The target is the large ribosomal subunit protein uL6 alpha-beta domain-containing protein from Mesangiospermae.

Target sequence: MIYPCLFSGNLCYKFTLTRMEAKFFRFLKIVGVGYKARAEAEGRLLYLKLGYVHDVELTVPPAVRVFCLKNNVVCCCGLDKHRVHQFAASVRSCKPPEPFKGKGIMYTDEVIKKKVGKKKSK

Starting nanobody sequence, numbered sequentially along the chain: AVQLQASGGGFVQPGGSLRLSCAASGFTDDNSMANWFRQAPGKEREFVSEIIIWNGQTYYADSVKGRFTISRDNSKNTVYLQMNSLRAEDTATYYCAKTVFWLTYERAEPYWGQGTQVTVSS

Predicted complex (target, then binder):
Amino acid sequence: MIYPCLFSGNLCYKFTLTRMEAKFFRFLKIVGVGYKARAEAEGRLLYLKLGYVHDVELTVPPAVRVFCLKNNVVCCCGLDKHRVHQFAASVRSCKPPEPFKGKGIMYTDEVIKKKVGKKKSK
Amino acid sequence: AVQLQASGGGFVQPGGSLRLSCAASGFTDDNSMANWFRQAPGKEREFVSEIIIWNGQTYYADSVKGRFTISRDNSKNTVYLQMNSLRAEDTATYYCAKTVFWLTYERAEPYWGQGTQVTVSS
Repeated sequence: MIYPCLFSGNLCYKFTLTRMEAKFFRFLKIVGVGYKARAEAEGRLLYLKLGYVHDVELTVPPAVRVFCLKNNVVCCCGLDKHRVHQFAASVRSCKPPEPFKGKGIMYTDEVIKKKVGKKKSK
Repeated sequence: AVQLQASGGGFVQPGGSLRLSCAASGFTDDNSMANWFRQAPGKEREFVSEIIIWNGQTYYADSVKGRFTISRDNSKNTVYLQMNSLRAEDTATYYCAKTVFWLTYERAEPYWGQGTQVTVSS
């Protein structure tokens, strides 16, 4: 549960469960049939269903928290931009996007070129 | 730009009911949440209720549970607060707020509406 806070300078969000403030956000989309994510322990644990036998479990560093949005979107947030982006990169690395069907974990602003049989016959 | 307009306040006797409305213009994103806050003179603004747009979950402050109901009508881009069994301590200026998560811009943006006065006379 998140609601806005009115602290100096940058936009902050206060998690009601953890009371941790957040200024920086990184969003990841999980694409694939049966793929899903869930956050546990007040955003301190992330579980990913990626078609493996077992869920992938990630322990979220103390400076970062996670929550899940609509359409299999995961948000990584915190007060330290570098640590947020580092953890987000770790999440993406669990199943990087594949070029044919675009399945995997990708940043929401990332453009993935699917492999197209574009042959220049000319 | 997102603009919020809160309305429906007024004067009511104890035990009465009011329905507040919060109409948004420019709002189109399902990845958002809406809040009601209230502020009595000389007091800090306090949380009243929240609705998570993408999953429909609702939350209430303990002081209003069972008496207030938050709801939405996405076709009218409007959030409501039904206030029943009103008490003198519910007298306050009521504010709606909306937080929109802009995934491609990696931002969470809060928007605040103008307040509407609710007065419960004993």

All structures and outcomes here are computed from models of the binding interface rather than measured.

## Variant 1: Met33 to Leu

The Met33 to Leu variant is predicted to bind the target better than the starting design. In the binder's CDR1, methionine rests against target Ile2, whereas the shorter leucine only grazes Met1 and Ile2. Binder Asn31 also loses its hydrogen bond to the backbone of target Lys70, so the contacts do not explain the gain. This variant becomes the current lead.

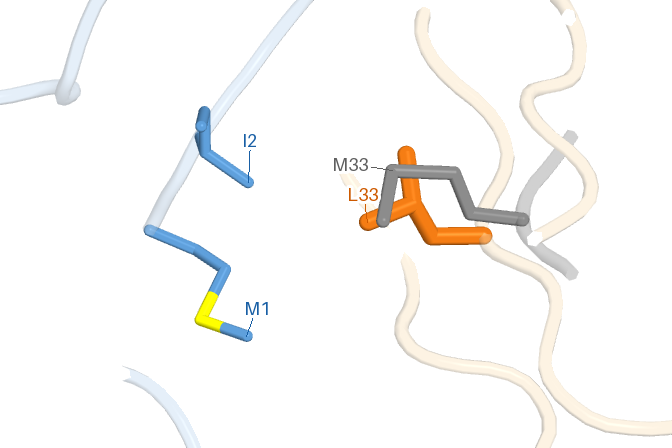
Met33 to Leu, with the old side chain in gray, the new one in orange, and target Met1 and Ile2 in blue. Dashes in these pictures mark polar contacts in a single prediction; the text follows the consensus of the predictions, so the two can differ.

## Variant 2: Glu106 to Val

The Glu106 to Val variant's predicted affinity sinks far below the current lead's. This CDR3 glutamate lies against target Arg26 and Phe27, forming a salt bridge with the arginine and a hydrogen bond to the Phe27 backbone. Valine's side chain can form neither, which may be why no reliable complex is predicted.

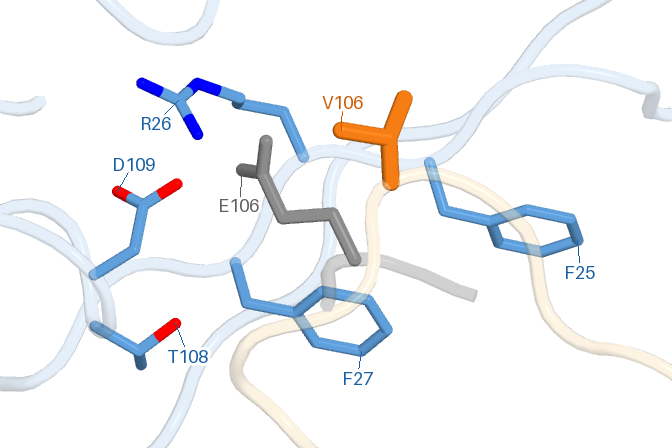
Glu106 to Val, beside target Arg26, Phe27 and Asp109.

## Variant 3: Glu50 to Trp

With Glu50 to Trp, the binder is expected to bind far less tightly than the current lead. Glu50, in CDR2, sits against target Met1. The variant cannot be placed with confidence, perhaps because a bulky indole fits poorly beside the target's N-terminus. Glu50 stays.

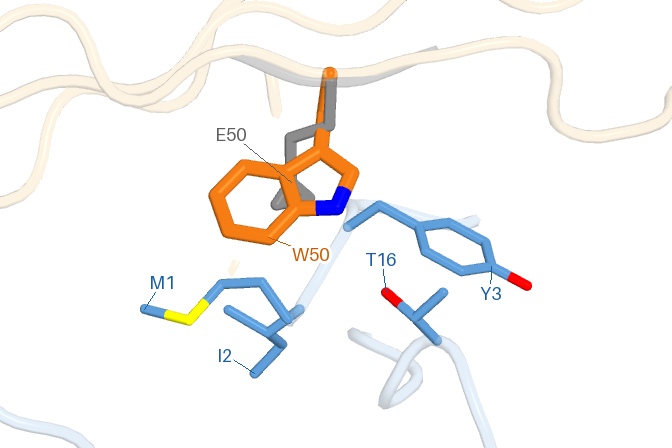
Glu50 to Trp, overlaid on the earlier pose near target Met1, Ile2 and Tyr3.

## Variant 4: Glu106 to Asp

The Glu106 to Asp variant is predicted to bind better than the current lead. Aspartate stops packing against target Phe27 but keeps the hydrogen bond to its backbone and the salt bridge with Arg26. The like charge of target Asp109 remains close. A shorter, less flexible side chain may make the same polar bonds at a smaller cost in lost motion. Asp106 joins Leu33 in the current lead.

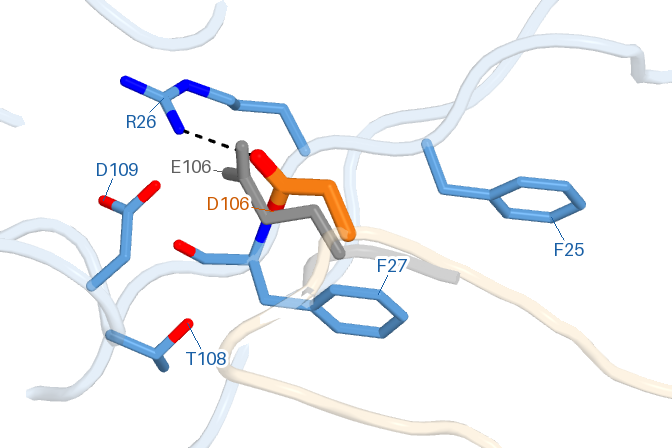
Glu106 to Asp, with target Arg26, Phe27 and Asp109.

## Variant 5: Glu50 to Thr and Phe101 to Ser

After Glu50 to Thr and Phe101 to Ser, computed affinity falls far below the current lead's. In that design, binder Glu50 hydrogen-bonds to the backbone of target Met1 and Ile2, while Phe101 in CDR3 nestles among target Ile2, Phe27, Phe67 and Leu69. The variant has no dependable bound model. Threonine may fall short of the backbone and serine may leave the hydrophobic patch uncovered, but their effects cannot be separated here.

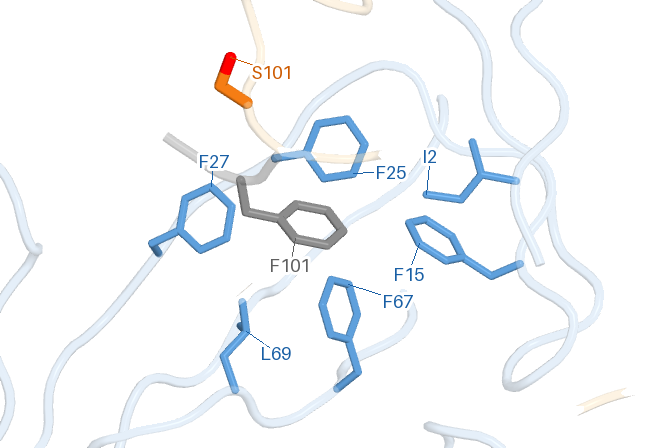
Phe101 to Ser, overlaid on the earlier pose among target Phe27, Phe67 and Leu69.

## Variant 6: Trp54 to Glu and Trp102 to Phe

With Trp54 to Glu and Trp102 to Phe, binding is expected to be weaker than in the current lead. Trp54 in CDR2 covers target Phe67, Leu69 and Lys70 and hydrogen-bonds to the Cys68 backbone. Glutamate reaches only Lys70, adding a salt bridge. At CDR3 position 102, either ring just brushes target Phe27.

Nearby, binder Asn31 trades packing against target Leu69 for a hydrogen bond to Lys70, binder Ile52 picks up Leu69, and binder Leu33 loses its contact with target Ile2. The new polar bonds may not repay the lost aromatic surface, though neither replacement is isolated, and neither is kept.

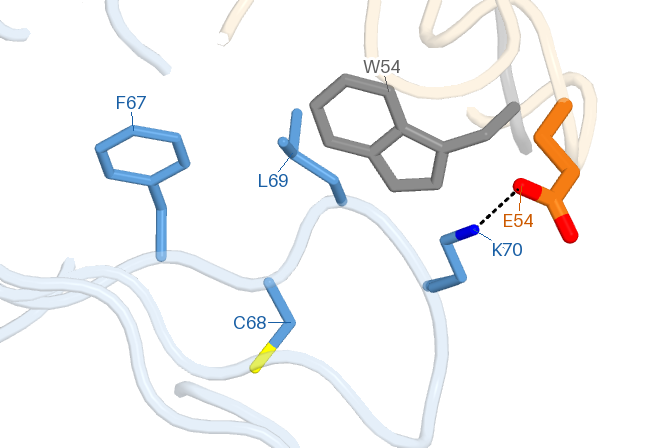
Trp54 to Glu, beside target Phe67, Cys68, Leu69 and Lys70.

## Variant 7: Asp106 to Thr

The Asp106 to Thr variant is predicted to bind far worse than the current lead. Aspartate pairs with target Arg26 and accepts a hydrogen bond from the Phe27 backbone, while threonine yields no trustworthy pose. Taken with the valine result, this suggests that the position needs a carboxylate and that a neutral hydroxyl is not enough.

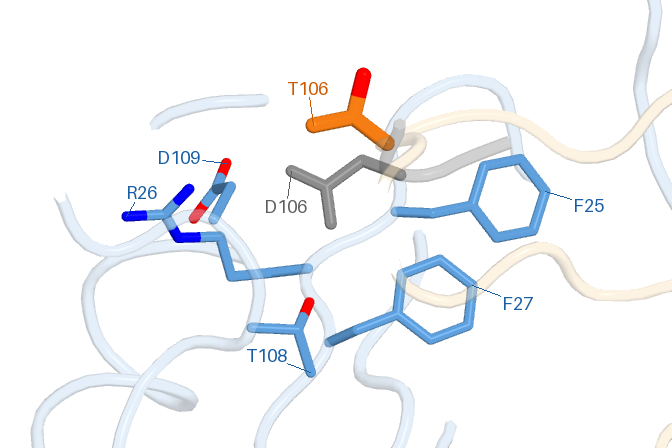
Asp106 to Thr, near target Arg26, Phe27 and Asp109.

## Variant 8: Glu50 to Met

The Glu50 to Met variant's predicted affinity drops far below the current lead's, and its position on the target is uncertain. Methionine roughly matches glutamate in length but is a poor hydrogen-bond partner for the backbone of target Met1 and Ile2. Since tryptophan also fares badly, losing the carboxylate seems a better explanation than size alone.

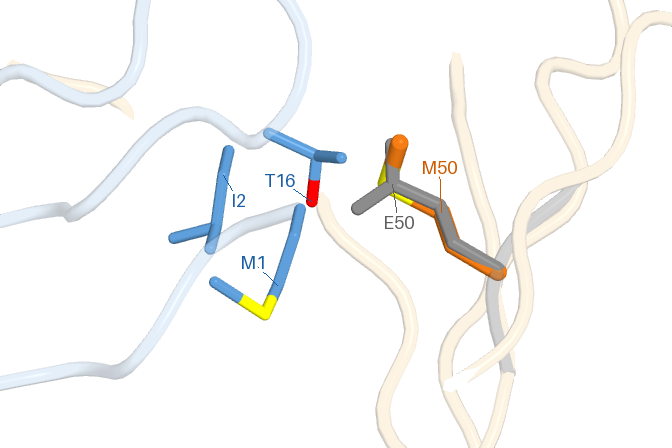
Glu50 to Met, overlaid on the earlier pose near target Met1, Ile2 and Thr16.

## Variant 9: Thr99 to Ile and Ala108 to Phe

With Thr99 to Ile and Ala108 to Phe, the binder is expected to hold far less tightly than the current lead. Both original CDR3 residues lean on target Tyr13, and the alanine also forms a backbone hydrogen bond with it and touches Phe25. No convincing complex emerges. Larger side chains could crowd this close approach, but either replacement might be responsible.

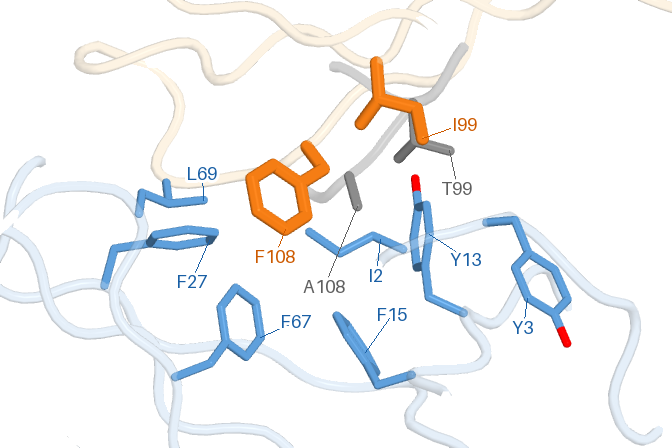
Thr99 to Ile and Ala108 to Phe, with target Tyr13, Phe15 and Phe27.

## Variant 10: Phe101 to Asn

The Phe101 to Asn variant is predicted to bind much worse than the current lead. The binder's phenyl ring meets target Ile2, Phe27, Phe67 and Leu69, and with asparagine the model finds no secure placement. A small polar amide presumably gains too little on this greasy surface to pay for shedding its water.

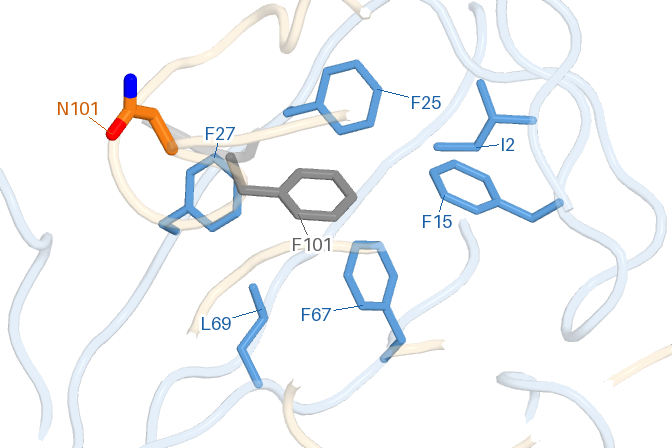
Phe101 to Asn, overlaid on the earlier pose among target Phe27, Phe67 and Leu69.

## Variant 11: Asp106 to Glu and Glu109 to Phe

After Asp106 to Glu and Glu109 to Phe, modelled affinity sinks far below the current lead's. Beforehand, binder Asp106 pairs with target Arg26, and binder Glu109 scarcely reaches target Tyr13. The new contacts cannot be predicted reliably. Glutamate at 106 supports a complex in earlier designs, so suspicion falls on Phe109 or the combination, although Phe109 is not tested alone.

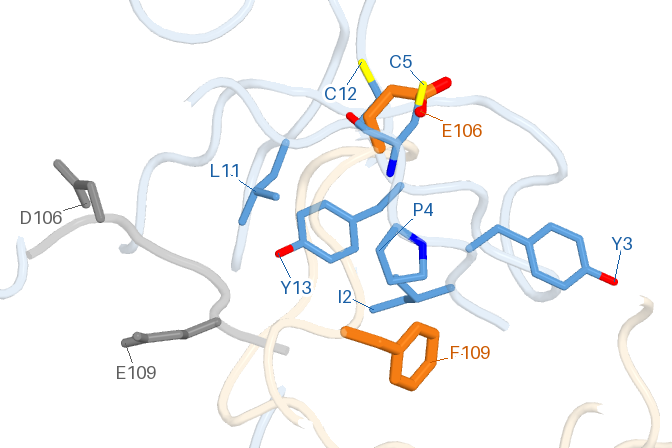
Asp106 to Glu and Glu109 to Phe, overlaid on the earlier pose with target Pro4, Leu11 and Tyr13.

## Variant 12: Phe101 to Leu

With Phe101 to Leu, the binder is expected to bind about as tightly as the current lead. The pose shifts, and leucine loses target Ile2 while retaining Phe27, Phe67 and Leu69. Set against asparagine, this suggests that hydrophobic bulk matters more here than aromaticity. With no clear gain, Phe101 stays.

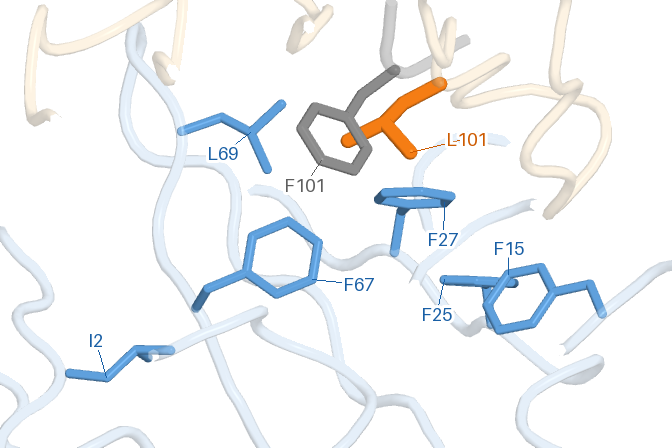
Phe101 to Leu, among target Ile2, Phe27, Phe67 and Leu69.

## Variant 13: Trp54 to Gln

The Trp54 to Gln variant is predicted to bind far worse than the current lead. Tryptophan spreads along the target strand from Phe67 to Lys70, whereas glutamine leaves the binding geometry unresolved. Glutamine can donate a hydrogen bond, so the broad ring is the likelier loss. Glutamate's salt bridge may partly offset that loss in variant 6.

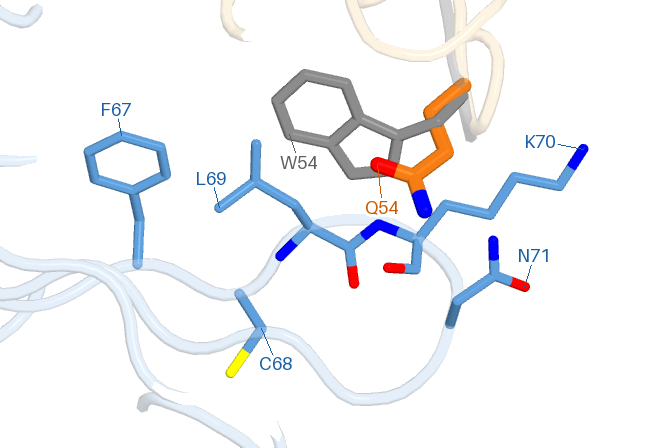
Trp54 to Gln, overlaid on the earlier pose beside target Phe67 through Asn71.

## Variant 14: Ala108 to Gly

The Ala108 to Gly variant's computed affinity falls far below the current lead's, and no well-defined complex is predicted. Alanine fits against target Tyr13 and Phe25. Glycine could in principle keep the backbone hydrogen bond to Tyr13, but removing the methyl group may both leave a gap and loosen CDR3.

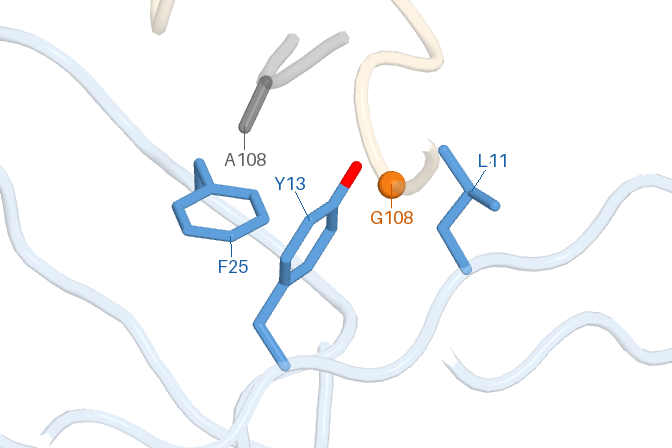
Ala108 to Gly, overlaid on the earlier pose near target Leu11, Tyr13 and Phe25.

## Variant 15: Asn31 to Phe and Ala108 to Asp

With Asn31 to Phe and Ala108 to Asp, binding is expected to be far weaker than in the current lead. Asn31 in CDR1 touches target Leu69, and binder Ala108 meets target Tyr13 and Phe25. The variant's pose is too uncertain to interpret. A charge pressed against aromatic rings and added bulk in CDR1 are both plausible causes.

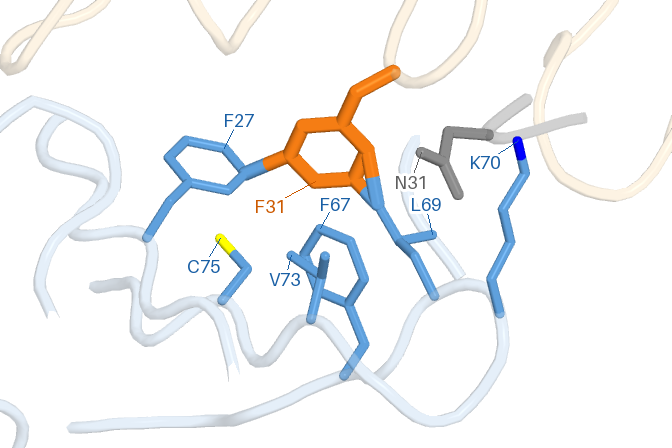
Asn31 to Phe, near target Phe67, Leu69 and Lys70.

## Variant 16: Thr104 to Tyr and Arg107 to Gln

The variant carrying Thr104 to Tyr and Arg107 to Gln is predicted to bind better than the current lead. Before and after, CDR3 position 104 only skims the target's loop residues Thr108 and Asp109, and position 107 makes marginal contact with target Phe27. These contacts do not account for the gain, and neither replacement can be credited alone. Both enter the current lead.

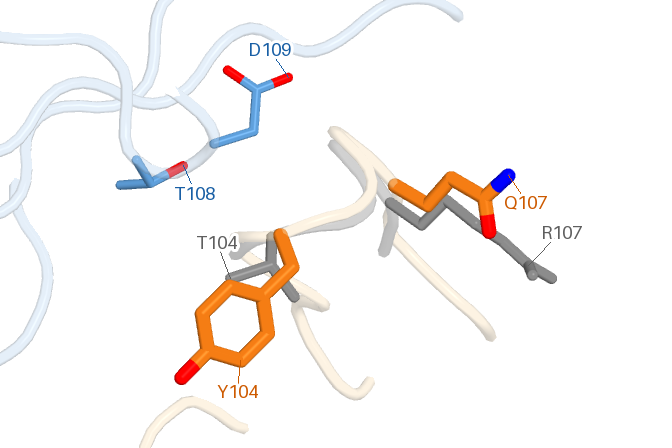
Thr104 to Tyr and Arg107 to Gln, with target Thr108 and Asp109.

## Variant 17: Thr99 to Met

The Thr99 to Met variant's predicted affinity drops below the current lead's. Methionine, like threonine, contacts target Tyr13, but the pose moves: binder Phe47 loses target Thr16, and binder Ile52 and Trp54 lose target Met1. The longer side chain may keep its local contact by displacing the rest of the binder. Thr99 stays.

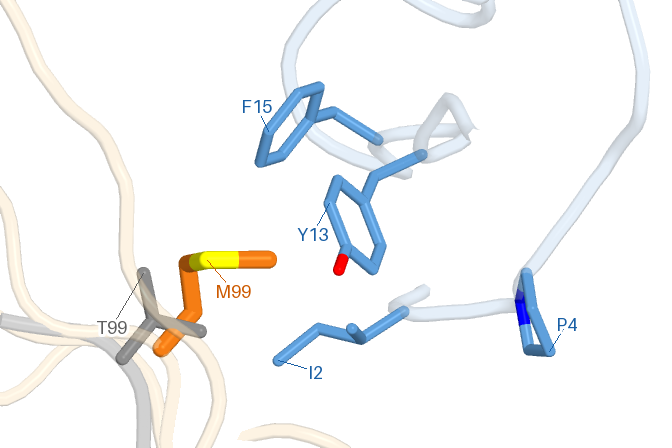
Thr99 to Met, beside target Ile2, Pro4, Tyr13 and Phe15.

## The final design and what the target wants

The best design is variant 16, which carries Met33 to Leu, Thr104 to Tyr, Glu106 to Asp and Arg107 to Gln. It is predicted to bind far better than the starting design, with moderate confidence in the modelled interface.

Final sequence: AVQLQASGGGFVQPGGSLRLSCAASGFTDDNSLANWFRQAPGKEREFVSEIIIWNGQTYYADSVKGRFTISRDNSKNTVYLQMNSLRAEDTATYYCAKTVFWLYYDQAEPYWGQGTQVTVSS

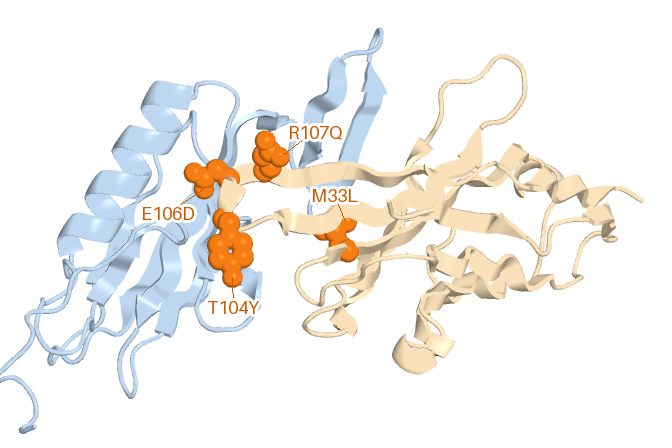
The final complex, with the target in pale blue, the binder in pale orange and side chains that differ from the start as orange spheres.

The predictions favor hydrophobic cover over the target's strands. Binder position 101 suits Phe or Leu against target Phe27, Phe67 and Leu69, and position 54 suits tryptophan's broad ring over target Leu69 and Lys70. Beside target Tyr13, the compact Thr99 and Ala108 are preferred. Acids appear to anchor the binder, with Glu50 at the target's N-terminal backbone and Asp106, better than Glu, at target Arg26.

Binder Leu33 and the Tyr104 and Gln107 pair are favored for reasons the contacts leave unclear. Other modelled contacts remain untested, including binder Asp30 with target Lys70, binder Leu103 with target Phe27, Val73 and Thr108, and binder Pro110 and Trp112 around target Pro4.

On the binder, the predictions argue against neutral residues at 50 or 106, small polar residues at 101, giving up the ring at 54, glycine at 108 and a long side chain at 99. Bulk or charge at 108 also looks risky, though that evidence comes only from paired replacements.